The target is a HigA2-like helix-turn-helix domain-containing protein from Aquitalea.

Target sequence: MHHSPDPCIPSLSEDIKKSLIAELKQFVSTENEAINLGITAQQRLAILQQQTSYFTIDKLVDMVLRAGKRIHCTFEPSSR

Starting binder sequence: MKLRITLEDADPEFEALLERFEAAGIPASLYQGMRLVRQMREEGADEEVIAELKRALAASLPDLPEEARELFLELGEEDELFFEFEA

Predicted starting complex, target first:
């Protein structure tokens, strides 16, 4: 039940998770940084490996908040 | 158009608002999700995109009390708690 992406809405939520994980990588680059944020070694590896199915949006948002950050969202035009 | 998410340093006003929401029983992650909905609306996302985001966030929060989930869905339309603290 919790091992398949079938309960998730696939397109937008995956984009949000991909973006949050990409931003979180810089905050878990060392094990010490992850420990300071309450992020487990398993979670850190999933972040570094960009495993979007490992996380829910609320867990990623919670990690952002623990890092002392807030989310900023924009739509950028597709250039080039 | 492309969705772009970046992270900014939380300022004291943002942190104070998080504390007010948590004191009211609204998890900080739910509040940030509501803020994301508002930011996407301000950036010109269609209501269909907004509805999809709300459903994705609600599905991501499976242990939410029903009252908090209903509040989240309604506050996406009525942003009284968010208007005073726009980022």
């Amino acid at each position: 039940m919790h091992h398949s992406p079938d309960p998730c809405i696939p397109s937008l939520s995956e984009d949000i998770k991909k973006s949050l994980i990409a931003e979180l990588k810089q905050f878990v680059s060392t094990e010490n940084e992850a420990i300071n944020l309450g992020i487990t070694a398993q979670q850190r590896l999933a972040i570094l490996q960009q495993q979007t199915s490992y996380f829910t949006i609320d867990k990623l948002v919670d990690m952002v908040l623990r890092a002392g950050k807030r989310i900023h969202c924009t739509f950028e035009p597709s250039s080039r | 158009m492309k969705l772009r998410i970046t992270l900014e340093d939380a300022d004291p006003e943002f942190e104070a608002l998080l504390e007010r929401f948590e004191a009211a029983g609204i998890p900080a992650s739910l509040y940030q999700g509501m803020r994301l909905v508002r930011q996407m609306r301000e950036e010109g996302a269609d209501e269909e995109v907004i509805a999809e985001l709300k459903r994705a966030l609600a599905a991501s929060l499976p242990d939410l009390p029903e009252e908090a989930r209903e509040l989240f869905l309604e506050l996406g339309e009525e942003d009284e708690l968010f208007f005073e603290f726009e980022a």

All structures and outcomes described here come from computation, and none has been measured in the laboratory.

The first trial puts isoleucine in place of the binder's Leu18 and aspartate in place of Glu43. The double mutation compromises predicted affinity for the target. In the starting design, Glu43 on the binder's second helix rests against target Thr74 and Phe75, while Leu18 only grazes target Leu65. The variant cannot be placed reliably on the target, so contacts do not explain the loss. The starting design remains the template, the best design so far and the basis for the next trial.

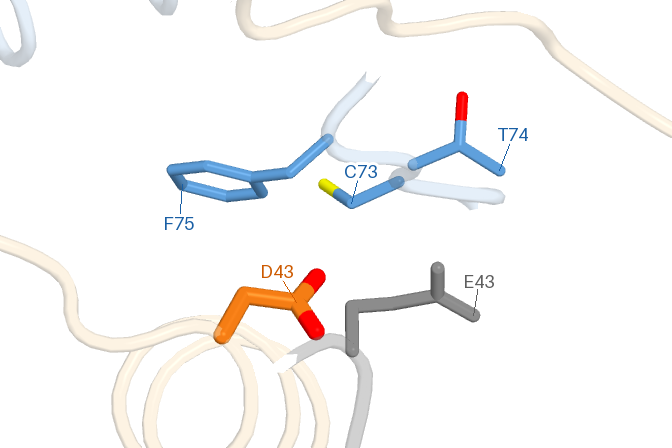
Aspartate (orange, the new side chain) in place of binder Glu43 (gray, the old), with target Cys73, Thr74 and Phe75 in blue. In every panel, a dashed line is a polar contact in that particular model; a bond that most other predictions lack is treated as absent in the text.

Applied to the template in the second trial, serine in place of Glu43 is predicted to favor binding. Serine keeps the contacts with target Thr74 and Phe75, and along the same helix Leu36 now reaches target Ile71 and Gln39 meets target His72 and Cys73. A small, uncharged side chain probably lets the helix settle more closely against the target's strand. Ser43 is carried forward.

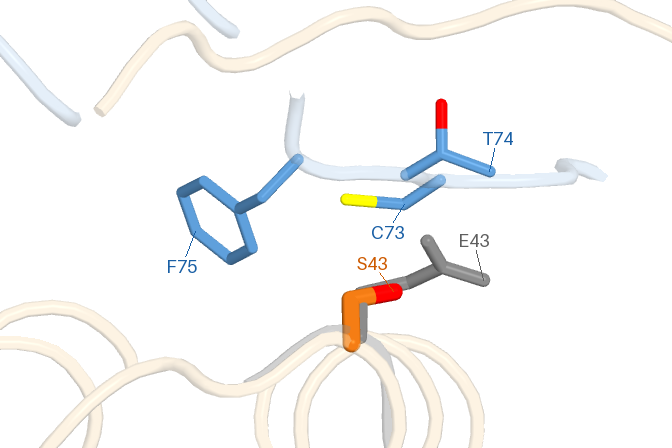
Serine in place of binder Glu43, beside target Cys73, Thr74 and Phe75.

The third trial combines glutamine in place of Asp11, tryptophan in place of Gln32 and tyrosine in place of Pro62. The computed binding outlook is strongly negative. Binder Asp11 and Pro62 hardly reach the target, but Gln32, on the second helix, lies against target Val61, Leu65 and Ile71 and hydrogen-bonds to the Ile71 backbone. Tryptophan may be too bulky there, although the variant yields no dependable complex and the replacements cannot be separated. None is kept.

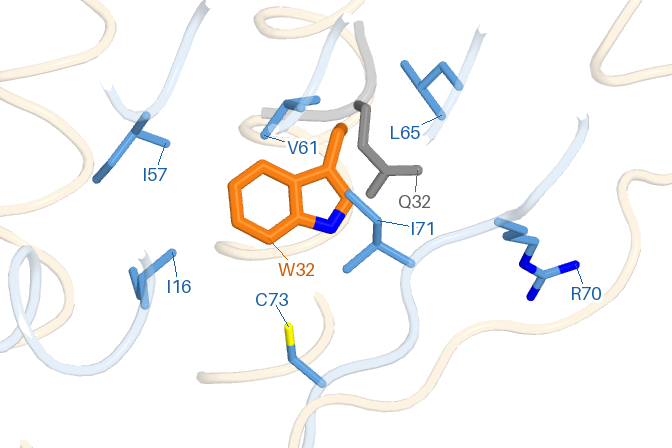
Tryptophan in place of binder Gln32, with target Val61, Leu65 and Ile71 among the residues shown.

In the fourth trial, modelled affinity with arginine in place of Lys2 and valine in place of Glu8 turns out lower. Both positions keep their backbone hydrogen bonds, to target Glu76 and Arg70 respectively. Valine, on the binder's strand, touches Arg70 but gives up glutamate's salt bridge to it and the contact with target His72. The lost charge pairing is the likelier cause, and the template stands.

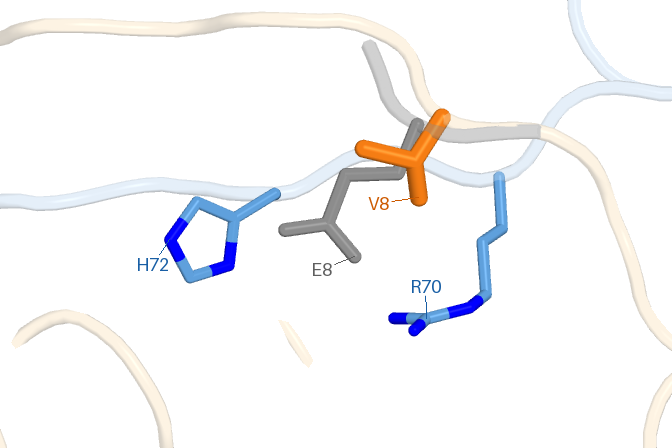
Valine in place of binder Glu8, near target Arg70 and His72.

The fifth trial introduces asparagine in place of Met1, arginine in place of Thr6, methionine in place of Leu30 and leucine in place of Met40. Together they boost predicted affinity. Asn1 adds a hydrogen bond from its backbone to target Ser78, and Arg6 packs against and hydrogen-bonds to target His72. Leu40 preserves the hydrophobic contacts with target Leu12, Cys73 and Phe75, while position 30 has no lasting contact in either form. Binder Gln39 loses its hold on target Ile71 and His72. No single replacement can take the credit, and all four enter the template.

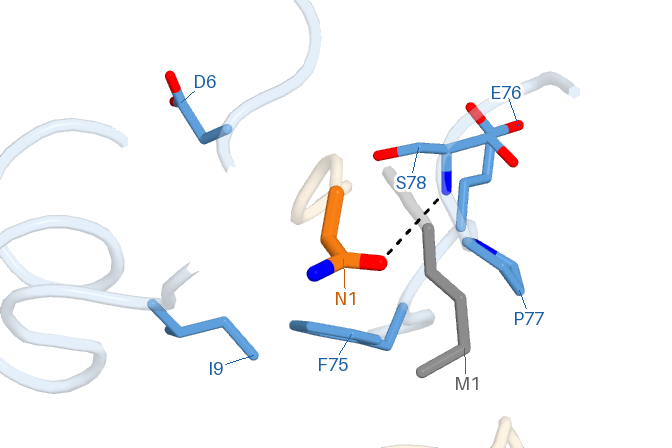
Asparagine in place of binder Met1, with target Phe75, Glu76, Pro77 and Ser78.

Applied to this template, the sixth trial's tyrosine in place of Leu3 and asparagine in place of Gly44 are expected to disfavor binding. Leu3, on the strand, fits against target Leu12, Asp15 and Ile16. Tyrosine keeps Leu12 but trades the others for target Phe75, which binder Leu40 ceases to touch and Asn44 only brushes. The aromatic ring may disturb the packing of this hydrophobic cluster. Both replacements are dropped.

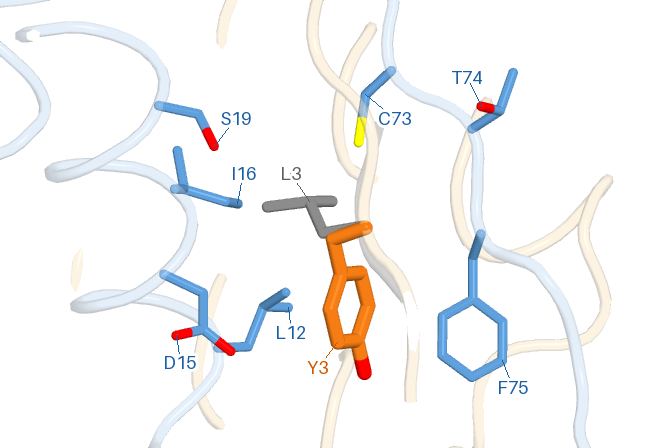
Tyrosine in place of binder Leu3, with target Leu12, Asp15, Ile16 and Phe75.

For the seventh trial, with arginine in place of Lys2 and alanine in place of Val49, the predicted binding outlook is positive. Arg2 retains the backbone bond to target Glu76 and adds contact with target Ser78. Ala49, on the third helix, still touches target Leu12, and nearby Leu53 gains target Ser13, perhaps because the smaller residue allows a closer approach. Binder Leu3 loses Leu12, and Arg6 its side-chain bond to target His72. Both replacements are kept, and arginine's presence here strengthens the suspicion that valine caused the fourth trial's loss.

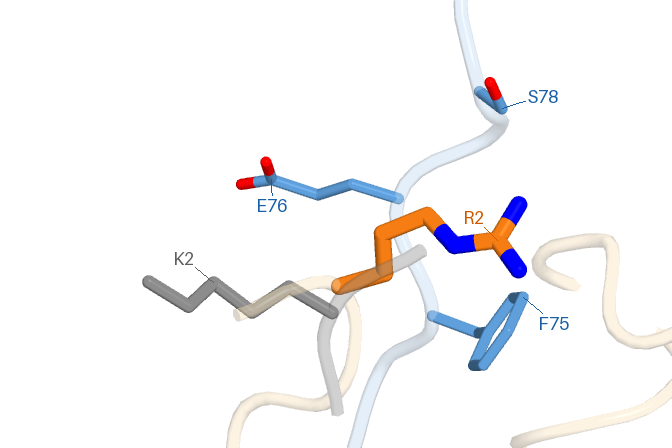
Arginine in place of binder Lys2, near target Phe75, Glu76 and Ser78.

In the eighth trial, computed affinity with tyrosine in place of Ile5 and glutamate in place of Asp11 turns out much lower. Ile5 reaches from the strand to Ile16, Ser19 and Leu20 on a target helix, whereas binder Asp11 is peripheral. The variant has no well-defined binding position, but a large ring with a polar tip plausibly fits poorly where isoleucine sat. The template is unchanged.

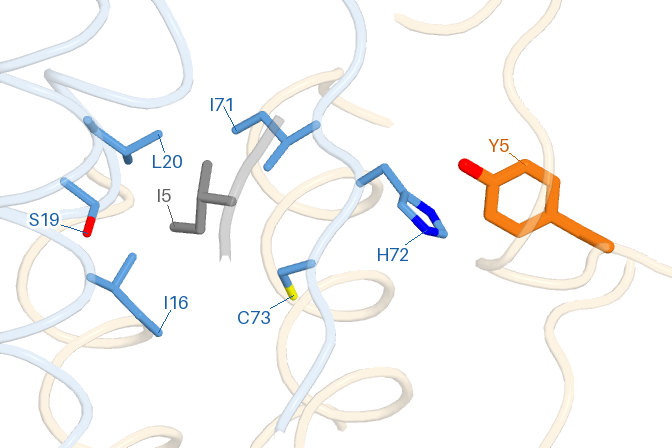
Tyrosine in place of binder Ile5, with the variant laid onto the earlier design's pose beside target Ile16, Ser19 and Leu20.

The ninth trial's mutation, tryptophan in place of Ser43, is predicted to compromise affinity. Tryptophan still contacts target Thr74 and Phe75, but serine's hydrogen bond to the Phe75 backbone disappears, as does the contact of binder Leu40 with Thr74. As with glutamate, a larger side chain seems to hinder close approach to the target's strand. Serine stays.

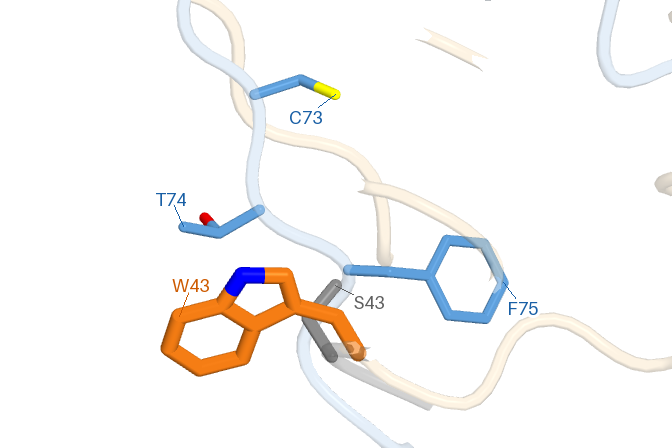
Tryptophan in place of binder Ser43, beside target Cys73, Thr74 and Phe75.

The tenth trial puts tryptophan in place of Arg2, valine in place of Ile5, histidine in place of Glu8 and phenylalanine in place of Leu40. Applied to the template, the set strongly disfavors modelled binding. Positions 2 and 8 keep their backbone bonds, but Val5 loses target Ile16 and Leu20 while gaining Cys73, and Phe40 exchanges target Thr74 for Ile16. An underfilled site at position 5 and crowding at 40 are possible causes, though neither is isolated. The set is discarded.

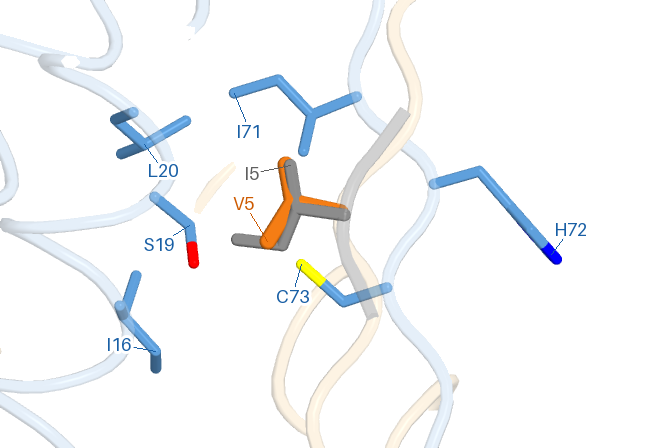
Valine in place of binder Ile5, with target Ile16, Ser19, Leu20 and Cys73.

With valine in place of Gln39 and asparagine in place of Glu52, the eleventh trial has a sharply negative predicted binding outlook. Gln39 hydrogen-bonds to the backbone of target Cys73, which valine's side chain cannot do. Glu52, on the third helix, bonds to target Ser11 and Ser13 and to the backbone of Leu12 and Ser13, at the start of a helix, where a negative charge is generally favorable. Asparagine merely touches target Ile9. Either polar loss could account for the decline, and the template keeps both original residues.

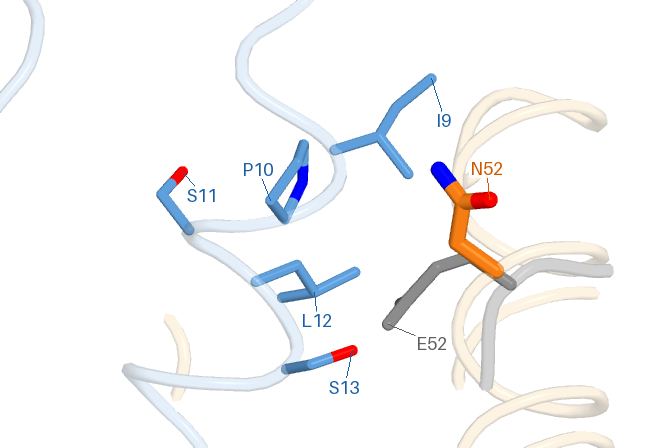
Asparagine in place of binder Glu52, with target Ile9, Ser11, Leu12 and Ser13.

In the twelfth trial, predicted affinity with tyrosine in place of Ala28 and methionine in place of Ala45 turns out far lower. Each adds contact, Tyr28 on the second helix with target Leu65 and Met45 in the following loop with target Leu12. However, binder Gln32 loses both its packing and its hydrogen bond to target Ile71, and Ala10 no longer rests on target Lys69. The added bulk appears to displace more useful interactions, and neither replacement is retained.

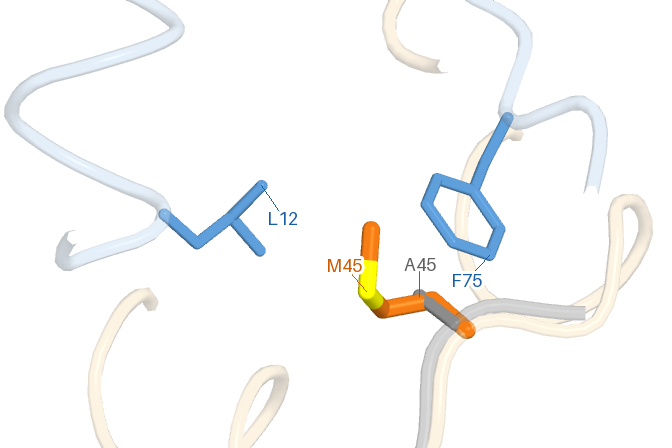
Methionine in place of binder Ala45, near target Leu12 and Phe75.

The thirteenth trial brings valine in place of Leu3, arginine in place of Ala10 and lysine in place of Ser60. The triple mutation boosts computed affinity. Val3 keeps target Asp15 and Ile16 and adds Leu12 and Cys73. Arg10, in the loop after the strand, gives up a backbone bond to target Gly68 but lies along Gly68, Lys69 and Arg70 and bonds to the backbone of target Leu65. Lys60, on the third helix, turns a hydrogen bond with target Asp58 into a salt bridge. Binder Asn1 also gains bonds to target Asp15 and Ser19, while some packing is lost elsewhere. Better fit and charge pairing may both contribute, and all three replacements join the template.

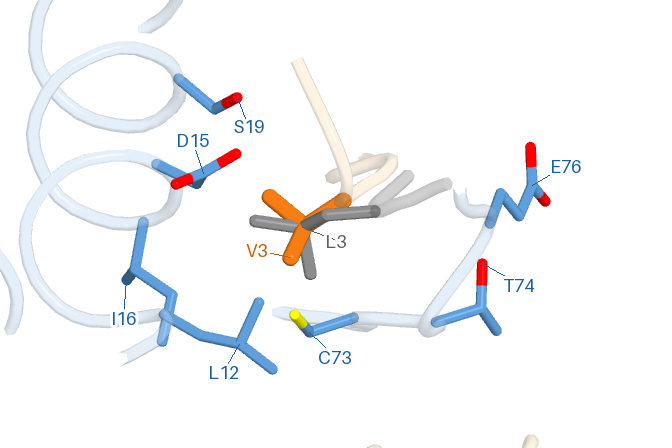
Valine in place of binder Leu3, with target Leu12, Asp15, Ile16 and Cys73.

Applied to the new template in the fourteenth trial, lysine in place of Leu40 is predicted to disfavor binding severely. Leucine sits among target Leu12, Cys73 and Phe75, and with lysine no credible arrangement of the complex emerges. The probable reason is the cost of burying a charge in this nonpolar patch. Leu40 remains.

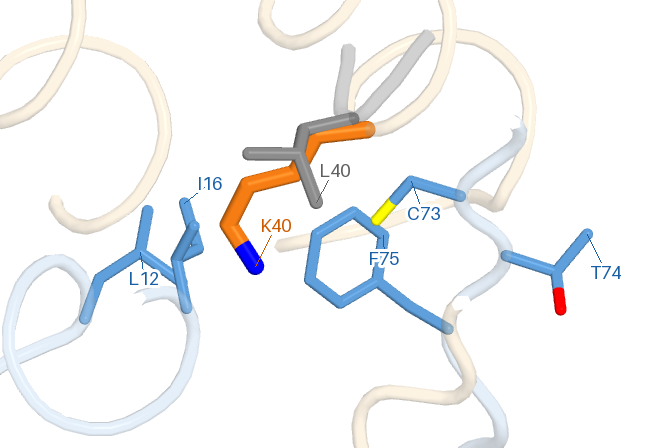
Lysine in place of binder Leu40, with target Leu12, Ile16, Cys73 and Phe75.

For glycine in place of Ser29, the fifteenth trial, the modelled binding outlook is roughly neutral. Serine, on the second helix, hydrogen-bonds to target Asp58 and touches Asp62, whereas glycine only skims target Val61, Asp62 and Leu65. Serine's interactions seem to add little, perhaps because water serves these acidic groups equally well. The template keeps Ser29.

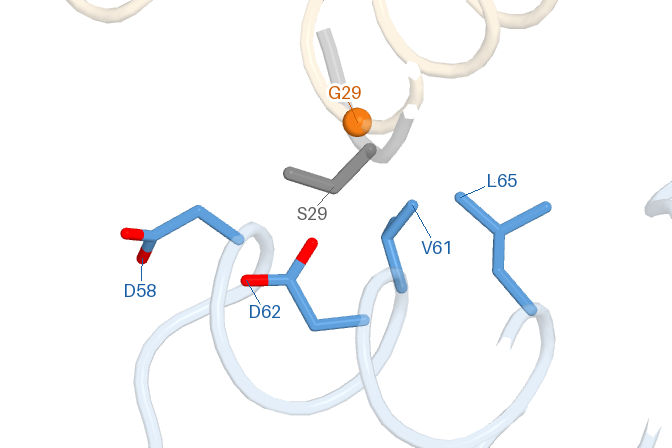
Glycine in place of binder Ser29, near target Asp58, Val61, Asp62 and Leu65.

The sixteenth trial combines glutamine in place of Glu8, isoleucine in place of both Gln32 and Leu40, and arginine in place of Gly44. Predicted affinity following these replacements turns out much lower. Glutamine lacks the charge for Glu8's salt bridge to target Arg70, and isoleucine cannot supply Gln32's hydrogen bond to target Ile71. Ile40 alters the shape of a hydrophobic contact, and Arg44 adds bulk near target Phe75. Without a trustworthy model of the complex these remain possible causes only, and the set is rejected.

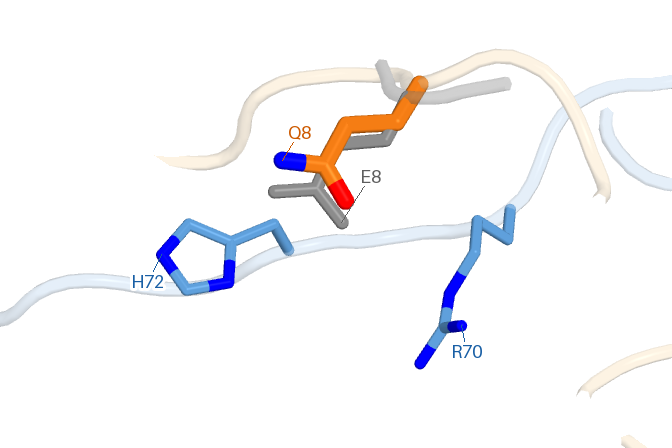
Glutamine in place of binder Glu8, near target Arg70 and His72.

The best design overall is that of the thirteenth trial, which is predicted to bind far better than the start and has a confidently modelled interface. It carries Asn1, Arg2, Val3, Arg6, Arg10, Met30, Leu40, Ser43, Ala49 and Lys60.

Final binder sequence: NRVRIRLEDRDPEFEALLERFEAAGIPASMYQGMRLVRQLRESGADEEAIAELKRALAAKLPDLPEEARELFLELGEEDELFFEFEA

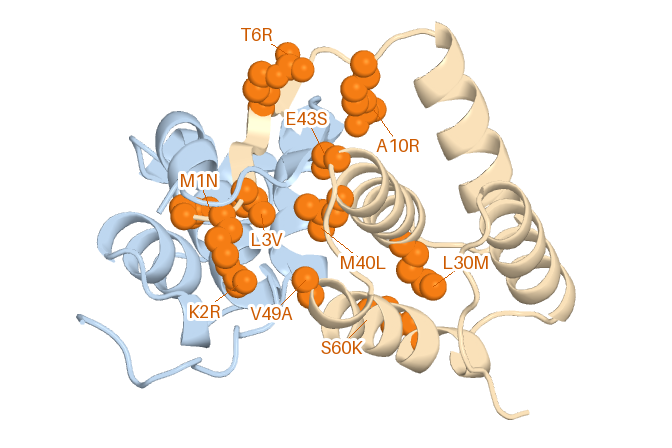
The whole final complex, with the target pale blue, the binder pale orange and the side chains that differ from the start as orange spheres.

Against this target, the predictions favor a binder whose residues 2, 4, 6 and 8 pair backbone to backbone with target Glu76, Thr74, His72 and Arg70. Beside this pairing they favor moderately sized aliphatic side chains, with valine at 3, isoleucine at 5 and leucine at 40 covering the target's nonpolar surface around Leu12, Ile16, Cys73 and Phe75. Small residues, serine at 43 and alanine at 28, 45 and 49, appear to suit the close approach of the binder's helices.

The favored polar contacts run from binder Gln32, Gln39 and Ser43 to the backbone of the target's strand, and from Glu52 to target Ser11 and Ser13. Complementary charges accompany them, with binder Glu8 facing target Arg70 and Lys60 facing target Asp58. The clearest things to avoid are lysine at 40 and bulk at 43, each tested alone. On the weaker evidence of combined replacements, the predictions also discourage aromatic rings at 3, 5 and 32, removal of the acid at 8 or 52, and nonpolar substitutes for the glutamines at 32 and 39.